Researcher: Which surface of the target, anthranilate synthase, does this nanobody cover?

Modeller: It covers a helix near the N-terminus, the neighbouring strands and the loops joining them. All structures and outcomes here are model predictions, plausible but untested by experiment.

Researcher: Both chains are numbered sequentially, without an antibody scheme.

The target is MILLIDNYDSFSYNLFQLIGEINPDIMVYRNDKISIDEIRELNPEAIILSPGPGRCENAGICIDIVKEFYTEIPILGVCLGHQAICTAFGAKVSYAKRLMHGKSSRISLDADSIFEGLPNEITVGRYHSLSLLEDTLPEELKIISKSNDDGEVMAVKHNEFDVYGLQFHPESILTPDGLRIMENFLNKV

The starting nanobody is QVQLVESGGGLVQAGGSLRLSCAASGYTFSIYVAGWFRQAPGKEREGVAAMVFENGRTLYADSVKGRFTISRDKGKNTVYLQMDSLKPEDTATYYCAALIEENEKHMRAHWGQGTQVTVSS

Structure prediction before any mutation:
């Protein structure tokens, strides 16, 4: 079962559709409707933290989920969820270099299993006003992608555990390779 | 238990049309998102169309945009897929899927049994 934490995302049906192409067993909770103990009882195969409005510190249980489960359960964070992962490990999230409101970027991909079968550079959709402040990156996290346009960090991973943050939207039509990225994450579980 | 039942599949010639229906039934439930997936023999499942049931906001796969139209009847808890300008490449088993709110806490994915669509050249 895939646990999707919905951060009141306007595009949650896109992410549902993308996950559903890979694993039909999906349970969705809003970020203020589930506890750590309930997640432990559910024992999901993976946790996906959705996009959403505002700051990740105000995104209900998201940061606590990362802190509690990062050694036990694969976690993928998208946009706001990526920022929650970064914040959980002590990074700072601030205003992005550019406001991205439904725009494409070319991003460079480092070698990593989540990018298996992809070229070194892909096109992604971006929908964010906040991003990771790169010089605050904690030692637990590694950058695995940056934008060729503005140098923004586009993806991070935990050095030891299956925890990934994507600043871009794999579920967006502007991200043609999003299915492959999601497959590479979900098939590791 | 909420059940999804598809209907409207069949054999049609290229350039033809079909309309699929998916009716949700059961005790006290709300549909949050409803949509259609398809799977051809030897291929991976793909999303075709989805709709936010309350406000009617839609999403389409590029391969069907402009040819397929998703719609709903809120009073009947039914979602439809109007398929026009059908191509042999549209041949697949079509599955209805929905995120069903079972309480004020969570939603769960439900899937129909599928209906066959065959487009002959």
């Amino acid at each position: 079962m895939i646990l999707l934490i919905d951060n009141y995302d306007s595009f949650s049906y896109n992410l549902f559709q993308l996950i559903g192409e890979i694993n039909p067993d999906i349970m969705v909770y809003r970020n203020d409707k589930i506890s750590i103990d309930e997640i432990r009882e559910l024992n999901p195969e993976a946790i996906i933290l959705s996009p959403g409005p505002g700051r990740c510190e105000n995104a209900g249980i998201c940061i606590d989920i990362v802190k509690e489960f990062y050694t036990e359960i694969p976690i993928l964070g998208v946009c706001l969820g990526h920022q929650a992962i970064c914040t959980a490990f002590g990074a700072k999230v601030s205003y992005a270099k550019r406001l991205m409101h439904g725009k494409s970027s070319r991003i460079s991909l480092d070698a990593d299993s989540i990018f298996e079968g992809l070229p070194n550079e892909i096109t992604v959709g971006r929908y964010h006003s906040l991003s990771l402040l790169e010089d605050t990156l904690p030692e637990e996290l590694k950058i695995i992608s940056k934008s060729n346009d503005d140098g923004e960090v586009m993806a991070v991973k935990h050095n030891e555990f299956d925890v990934y943050g994507l600043q871009f939207h794999p579920e967006s039509i502007l991200t043609p390779d999003g299915l492959r990225i999601m497959e590479n994450f979900l098939n590791k579980v | 238990q909420v059940q999804l039942v598809e209907s409207g599949g069949g054999l049609v010639q290229a350039g033809g049309s079909l309309r699929l229906s998916c009716a949700a039934s059961g005790y006290t439930f709300s549909i949050y998102v409803a949509g259609w997936f398809r799977q051809a023999p030897g291929k991976e499942r793909e999303g075709v169309a989805a709709m936010v049931f309350e406000n009617g906001r839609t999403l389409y796969a590029d391969s069907v945009k402009g040819r397929f139209t998703i719609s709903r009847d809120k009073g009947k808890n039914t979602v439809y897929l109007q398929m026009d300008s059908l191509k042999p490449e549209d041949t697949a088993t079509y599955y209805c899927a929905a995120l069903i709110e079972e309480n004020e806490k969570h939603m769960r994915a439900h899937w129909g049994q599928g209906t066959q669509v065959t487009v002959s050249s």

What do Val33Pro in CDR1 and Thr58Ile in CDR2 do?

Modeller: The modelled interface deteriorates sharply. Val33 packs against the target's Tyr13 and Phe16, whereas proline reaches only Tyr13, and the binder's Tyr32 loses its hydrogen bond to the target's Ser12. Position 58 hardly participates either way. Proline may distort CDR1, though the mutations aren't separated.

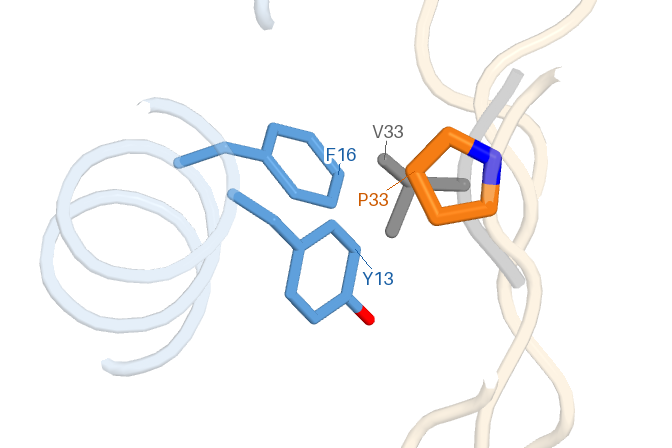
Val33Pro beside the target's Tyr13 and Phe16, with the old side chain gray, the new one orange and target residues blue. In every panel, a dashed line is a polar contact in that particular model; the description keeps to bonds found in a majority of the models.

Researcher: And Tyr32Gln in CDR1 with Arg108Leu in CDR3?

Modeller: They are strongly disfavored by the calculation. Tyr32 hydrogen-bonds to the target's Ser12, and Arg108 forms a salt bridge with its Asp25. Leucine cannot pair with that charge, but the mutant can't be placed reliably, so the cause is uncertain.

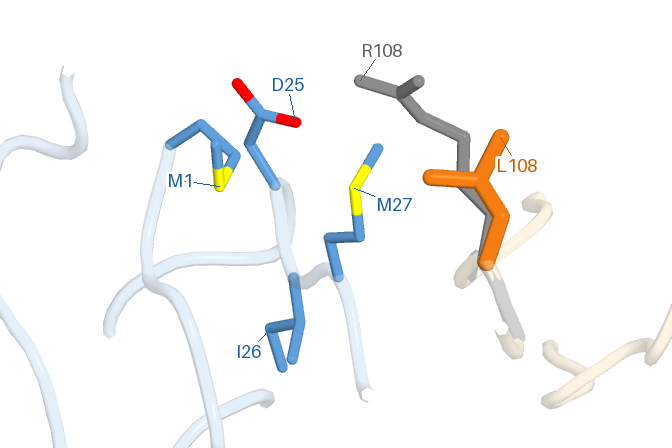
Arg108Leu with the target's Asp25, Ile26 and Met27.

Researcher: What about Asn55Asp in CDR2 and His106Tyr in CDR3?

Modeller: This ranks better and becomes the best design so far. Neither residue at 55 makes lasting contact. Tyr106, like histidine, lies against the target's Met27 and Tyr29, and the binder's Lys105 now packs on Tyr29 too. The larger ring may suit that patch, but neither mutation can be credited alone.

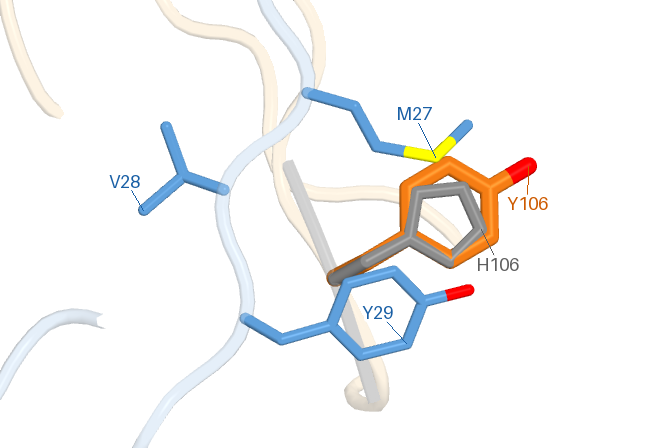
His106Tyr with the target's Met27, Val28 and Tyr29.

Researcher: From there, Met107Tyr and Ala109Ser, both in CDR3?

Modeller: The ranking is essentially unchanged, so neither is kept. Tyr107 retains the backbone hydrogen bond to the target's Val28 but loses methionine's packing there. Ser109 adds hydrogen bonds to the backbone of the target's Pro24 and Ile26 but gives up alanine's contact with Phe16. These may cancel.

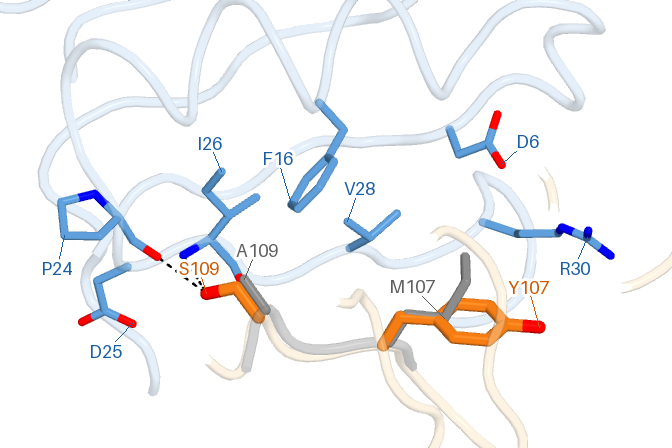
Ala109Ser and Met107Tyr near the target's Phe16, Pro24, Ile26 and Val28.

Researcher: Suppose Met107Tyr comes with Arg57Gly in CDR2?

Modeller: That pair is computed to be unfavorable. Tyr107 preserves the contacts with the target's Val28, while glycine forfeits arginine's hydrogen bond to the backbone of the target's Ser10. That loss may matter in this setting.

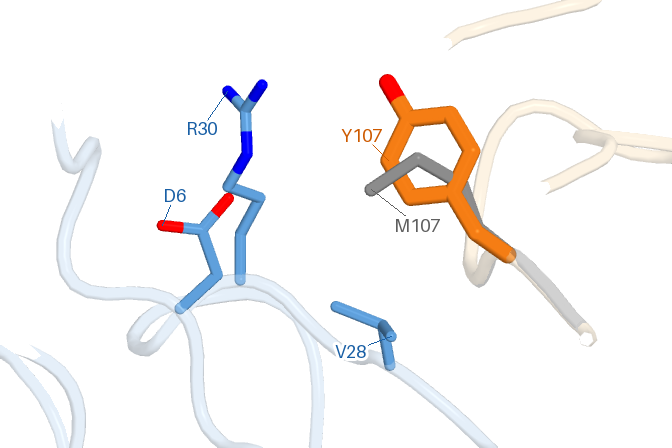
Met107Tyr with the target's Asp6, Val28 and Arg30.

Researcher: What does Val52Gly in CDR2 do alone?

Modeller: It ranks about level and isn't retained. Valine's packing against the target's Tyr13 disappears, so that contact seems dispensable.

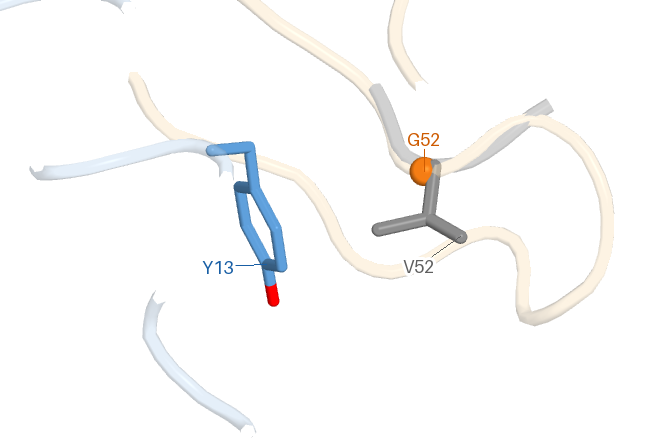
Val52Gly beside the target's Tyr13.

Researcher: And Met107Tyr alone?

Modeller: The calculation is indifferent, and methionine stays. The backbone bond to the target's Val28 persists without the packing. The binder's Tyr32 gains a hydrogen bond to the target's Asp6 and packs on Ser12, with no net benefit.

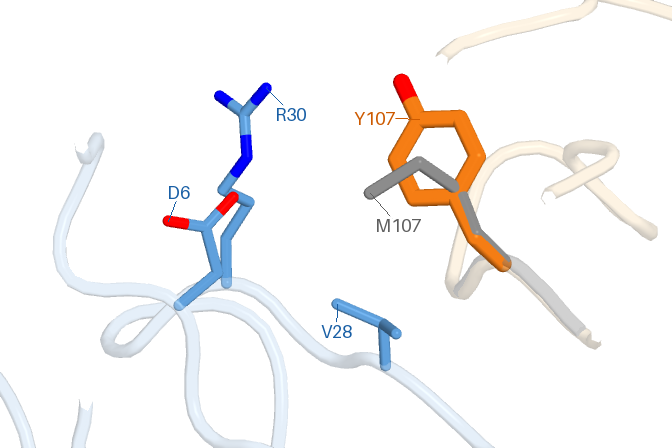
Met107Tyr near the target's Asp6, Val28 and Arg30.

Researcher: How do Val52Gly and Arg57Gly fare together?

Modeller: The modelled interface improves, and both join the best design so far. The glycines only graze the target's Tyr13, and the bond to its Ser10 goes. However, the binder's Tyr32 now hydrogen-bonds to the target's Asp6, and both Tyr32 and Val33 pack on its Ser12. Trimming CDR2 may let CDR1 settle closer.

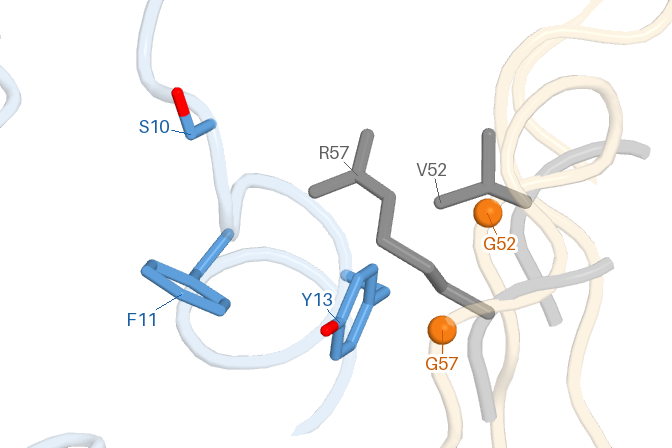
Arg57Gly and Val52Gly with the target's Ser10, Phe11 and Tyr13.

Researcher: Next, Tyr32Glu with Gly57Tyr?

Modeller: This step is predicted to destabilize the complex. Tyr57 packs against the target's Tyr13, but Glu32 loses tyrosine's hydrogen bonds to the target's Asp6 and Ser12. A carboxylate is probably a poor neighbour for Asp6, although bulk at 57 could contribute.

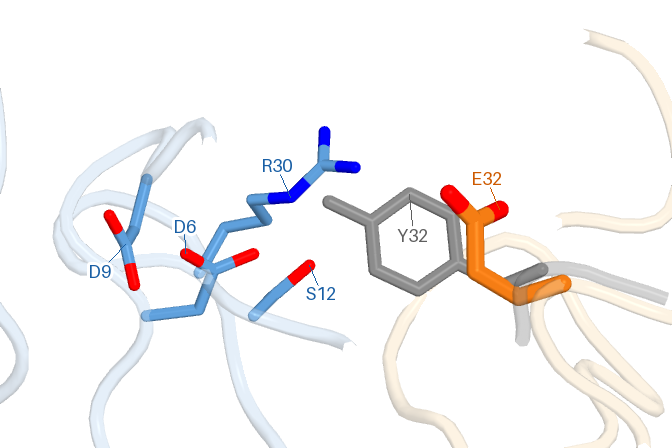
Tyr32Glu among the target's Asp6, Asp9, Ser12 and Arg30.

Researcher: What about Ala50Lys in CDR2?

Modeller: It ranks far worse. Alanine rests against the target's Gln17. Lysine adds packing on Tyr13 and hydrogen bonds to Asn14 and Gln17 along that helix, yet CDR1 loses its bond to the target's Asp6 and its packing on Ser12. The long side chain may shift the binder, costing more than it gains.

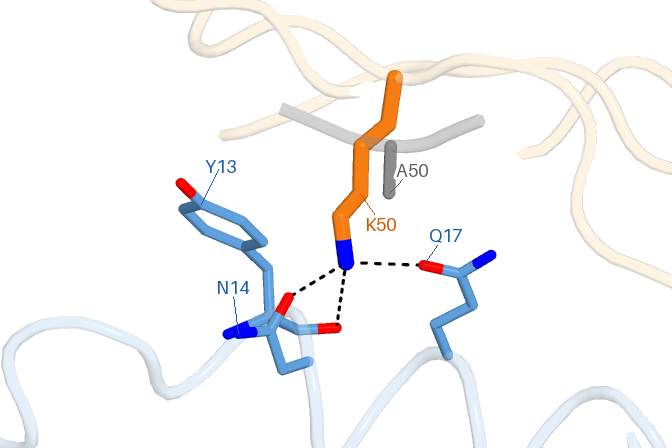
Ala50Lys with the target's Tyr13, Asn14 and Gln17.

Researcher: And Lys105Tyr in CDR3?

Modeller: The calculation disfavors it. Lysine packs on the target's Tyr29 and forms a salt bridge with Glu38, while tyrosine merely brushes the target's Tyr29 and Lys33. The binder's Tyr32 also loses its bond to Asp6. The positive charge appears useful here.

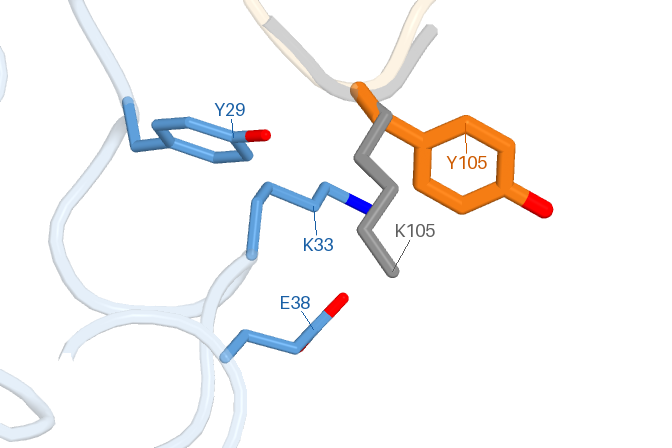
Lys105Tyr with the target's Tyr29, Lys33 and Glu38.

Researcher: How about Ala50Pro with Gly52Phe?

Modeller: The modelled interface deteriorates greatly. Both new residues pack against the target's Tyr13, and proline keeps the Gln17 contact, but CDR1 again loses its Asp6 bond and Ser12 packing on the target. Crowding or a proline-strained backbone could be responsible.

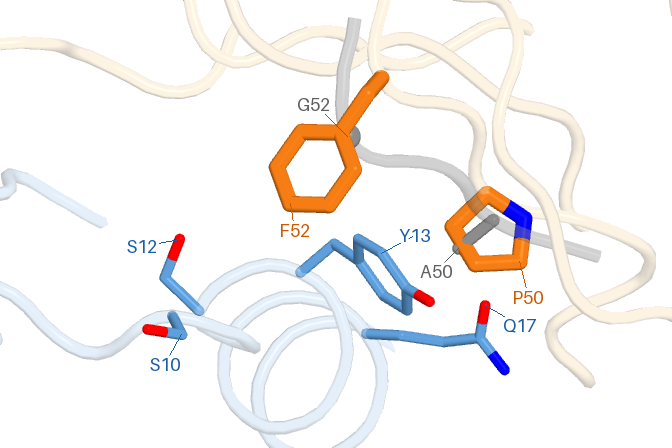
Ala50Pro and Gly52Phe near the target's Ser12, Tyr13 and Gln17.

Researcher: What does Val33Leu do?

Modeller: It is computed to be unfavorable. Leucine still reaches the target's Tyr13 and Phe16 but not its Ser12, and the binder's Tyr32 lets go of Asp6 and Ser12. An extra carbon and different branching seem enough to unseat CDR1.

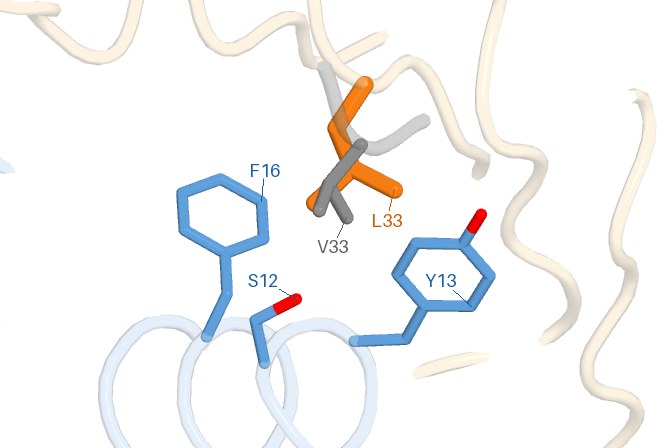
Val33Leu with the target's Ser12, Tyr13 and Phe16.

Researcher: And Tyr32Leu with Thr58Ser?

Modeller: Together they rank worse. Position 58 only skims the target's Tyr13, before and after. Leu32 has no hydroxyl for the target's Asp6 and Ser12 and just grazes its Arg30, making it the likelier cause.

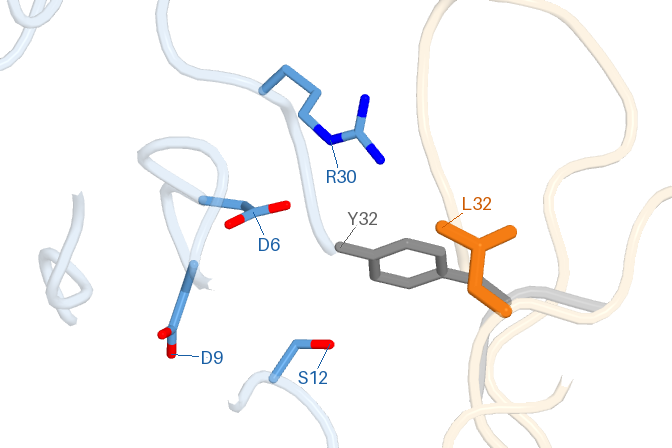
Tyr32Leu among the target's Asp6, Asp9, Ser12 and Arg30.

Researcher: What happens with Tyr106Trp and Ala109Trp?

Modeller: They are predicted to destabilize the complex severely. Trp106 keeps the packing on the target's Met27 and Tyr29. Trp109 extends to the target's Ile19 and Gly20 but loses alanine's backbone bond to Ile26, and the framework's Trp36 and Ala49 lose theirs to the target's Gln17. Bulk at 109 may wedge the partners apart.

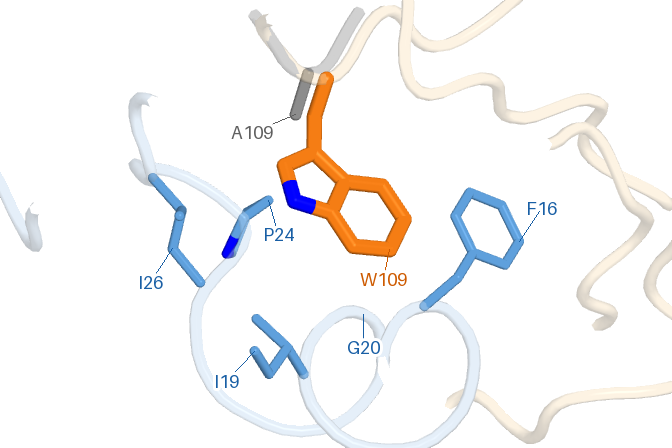
Ala109Trp with the target's Phe16, Ile19, Gly20 and Ile26.

Researcher: And Gly57Ala with Tyr106Met?

Modeller: This step is disfavored. Ala57 gains packing on the target's Tyr13, and Met106 covers its Met27 and Tyr29 as tyrosine does. The contacts don't explain the decline.

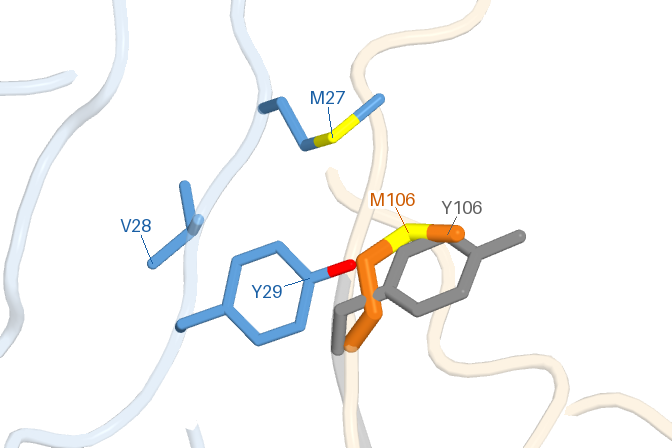
Tyr106Met with the target's Met27, Val28 and Tyr29.

Researcher: What does Met107Tyr do with both glycines in place?

Modeller: It ranks better and is carried forward. Tyr107 again keeps the backbone bond to the target's Val28 without the packing, and the binder's Tyr32 now also packs on the target's Asp6. Since this mutation is neutral before the glycines arrive, its benefit probably depends on the trimmed CDR2.

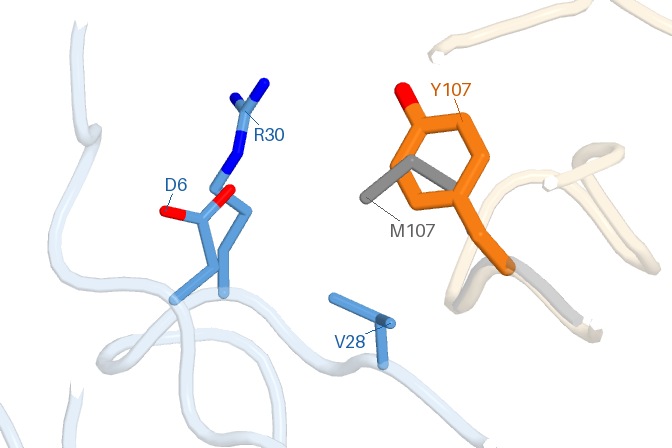
Met107Tyr beside the target's Asp6, Val28 and Arg30.

Researcher: Which design is best overall?

Modeller: That one, carrying Val52Gly, Asn55Asp, Arg57Gly, His106Tyr and Met107Tyr. It ranks far better than the start, and its interface is predicted with confidence.

Its sequence is QVQLVESGGGLVQAGGSLRLSCAASGYTFSIYVAGWFRQAPGKEREGVAAMGFEDGGTLYADSVKGRFTISRDKGKNTVYLQMDSLKPEDTATYYCAALIEENEKYYRAHWGQGTQVTVSS

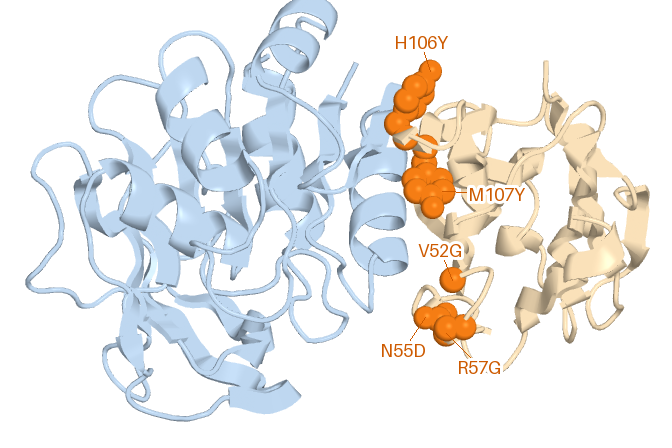
The whole final complex, with the target pale blue, the binder pale orange and the changed side chains as orange spheres.

Researcher: So what does this target want from a binder?

Modeller: In CDR1, the predictions favor Tyr32, hydrogen-bonding to the target's Asp6 and Ser12, and a compact Val33 against its helix. In CDR2 they favor small residues, with alanine at 50 and glycines together at 52 and 57. The binder's Phe37, Leu59, Leu99 and Trp111 supply hydrophobic packing throughout, though none is varied.

CDR3 pairs with the target's strand through backbone bonds from 107 to Val28 and from a small residue at 109 to Ile26. Tyrosine is favored at 106 and, alongside the glycines, at 107, while the positive Lys105 and Arg108 meet the target's Glu38 and Asp25.

The predictions argue against designs that replace Tyr32, remove those charges, put proline at 33 or 50, or add bulk at 33, 50 or 109. New contacts tend not to pay when they displace CDR1 or break the backbone pairing.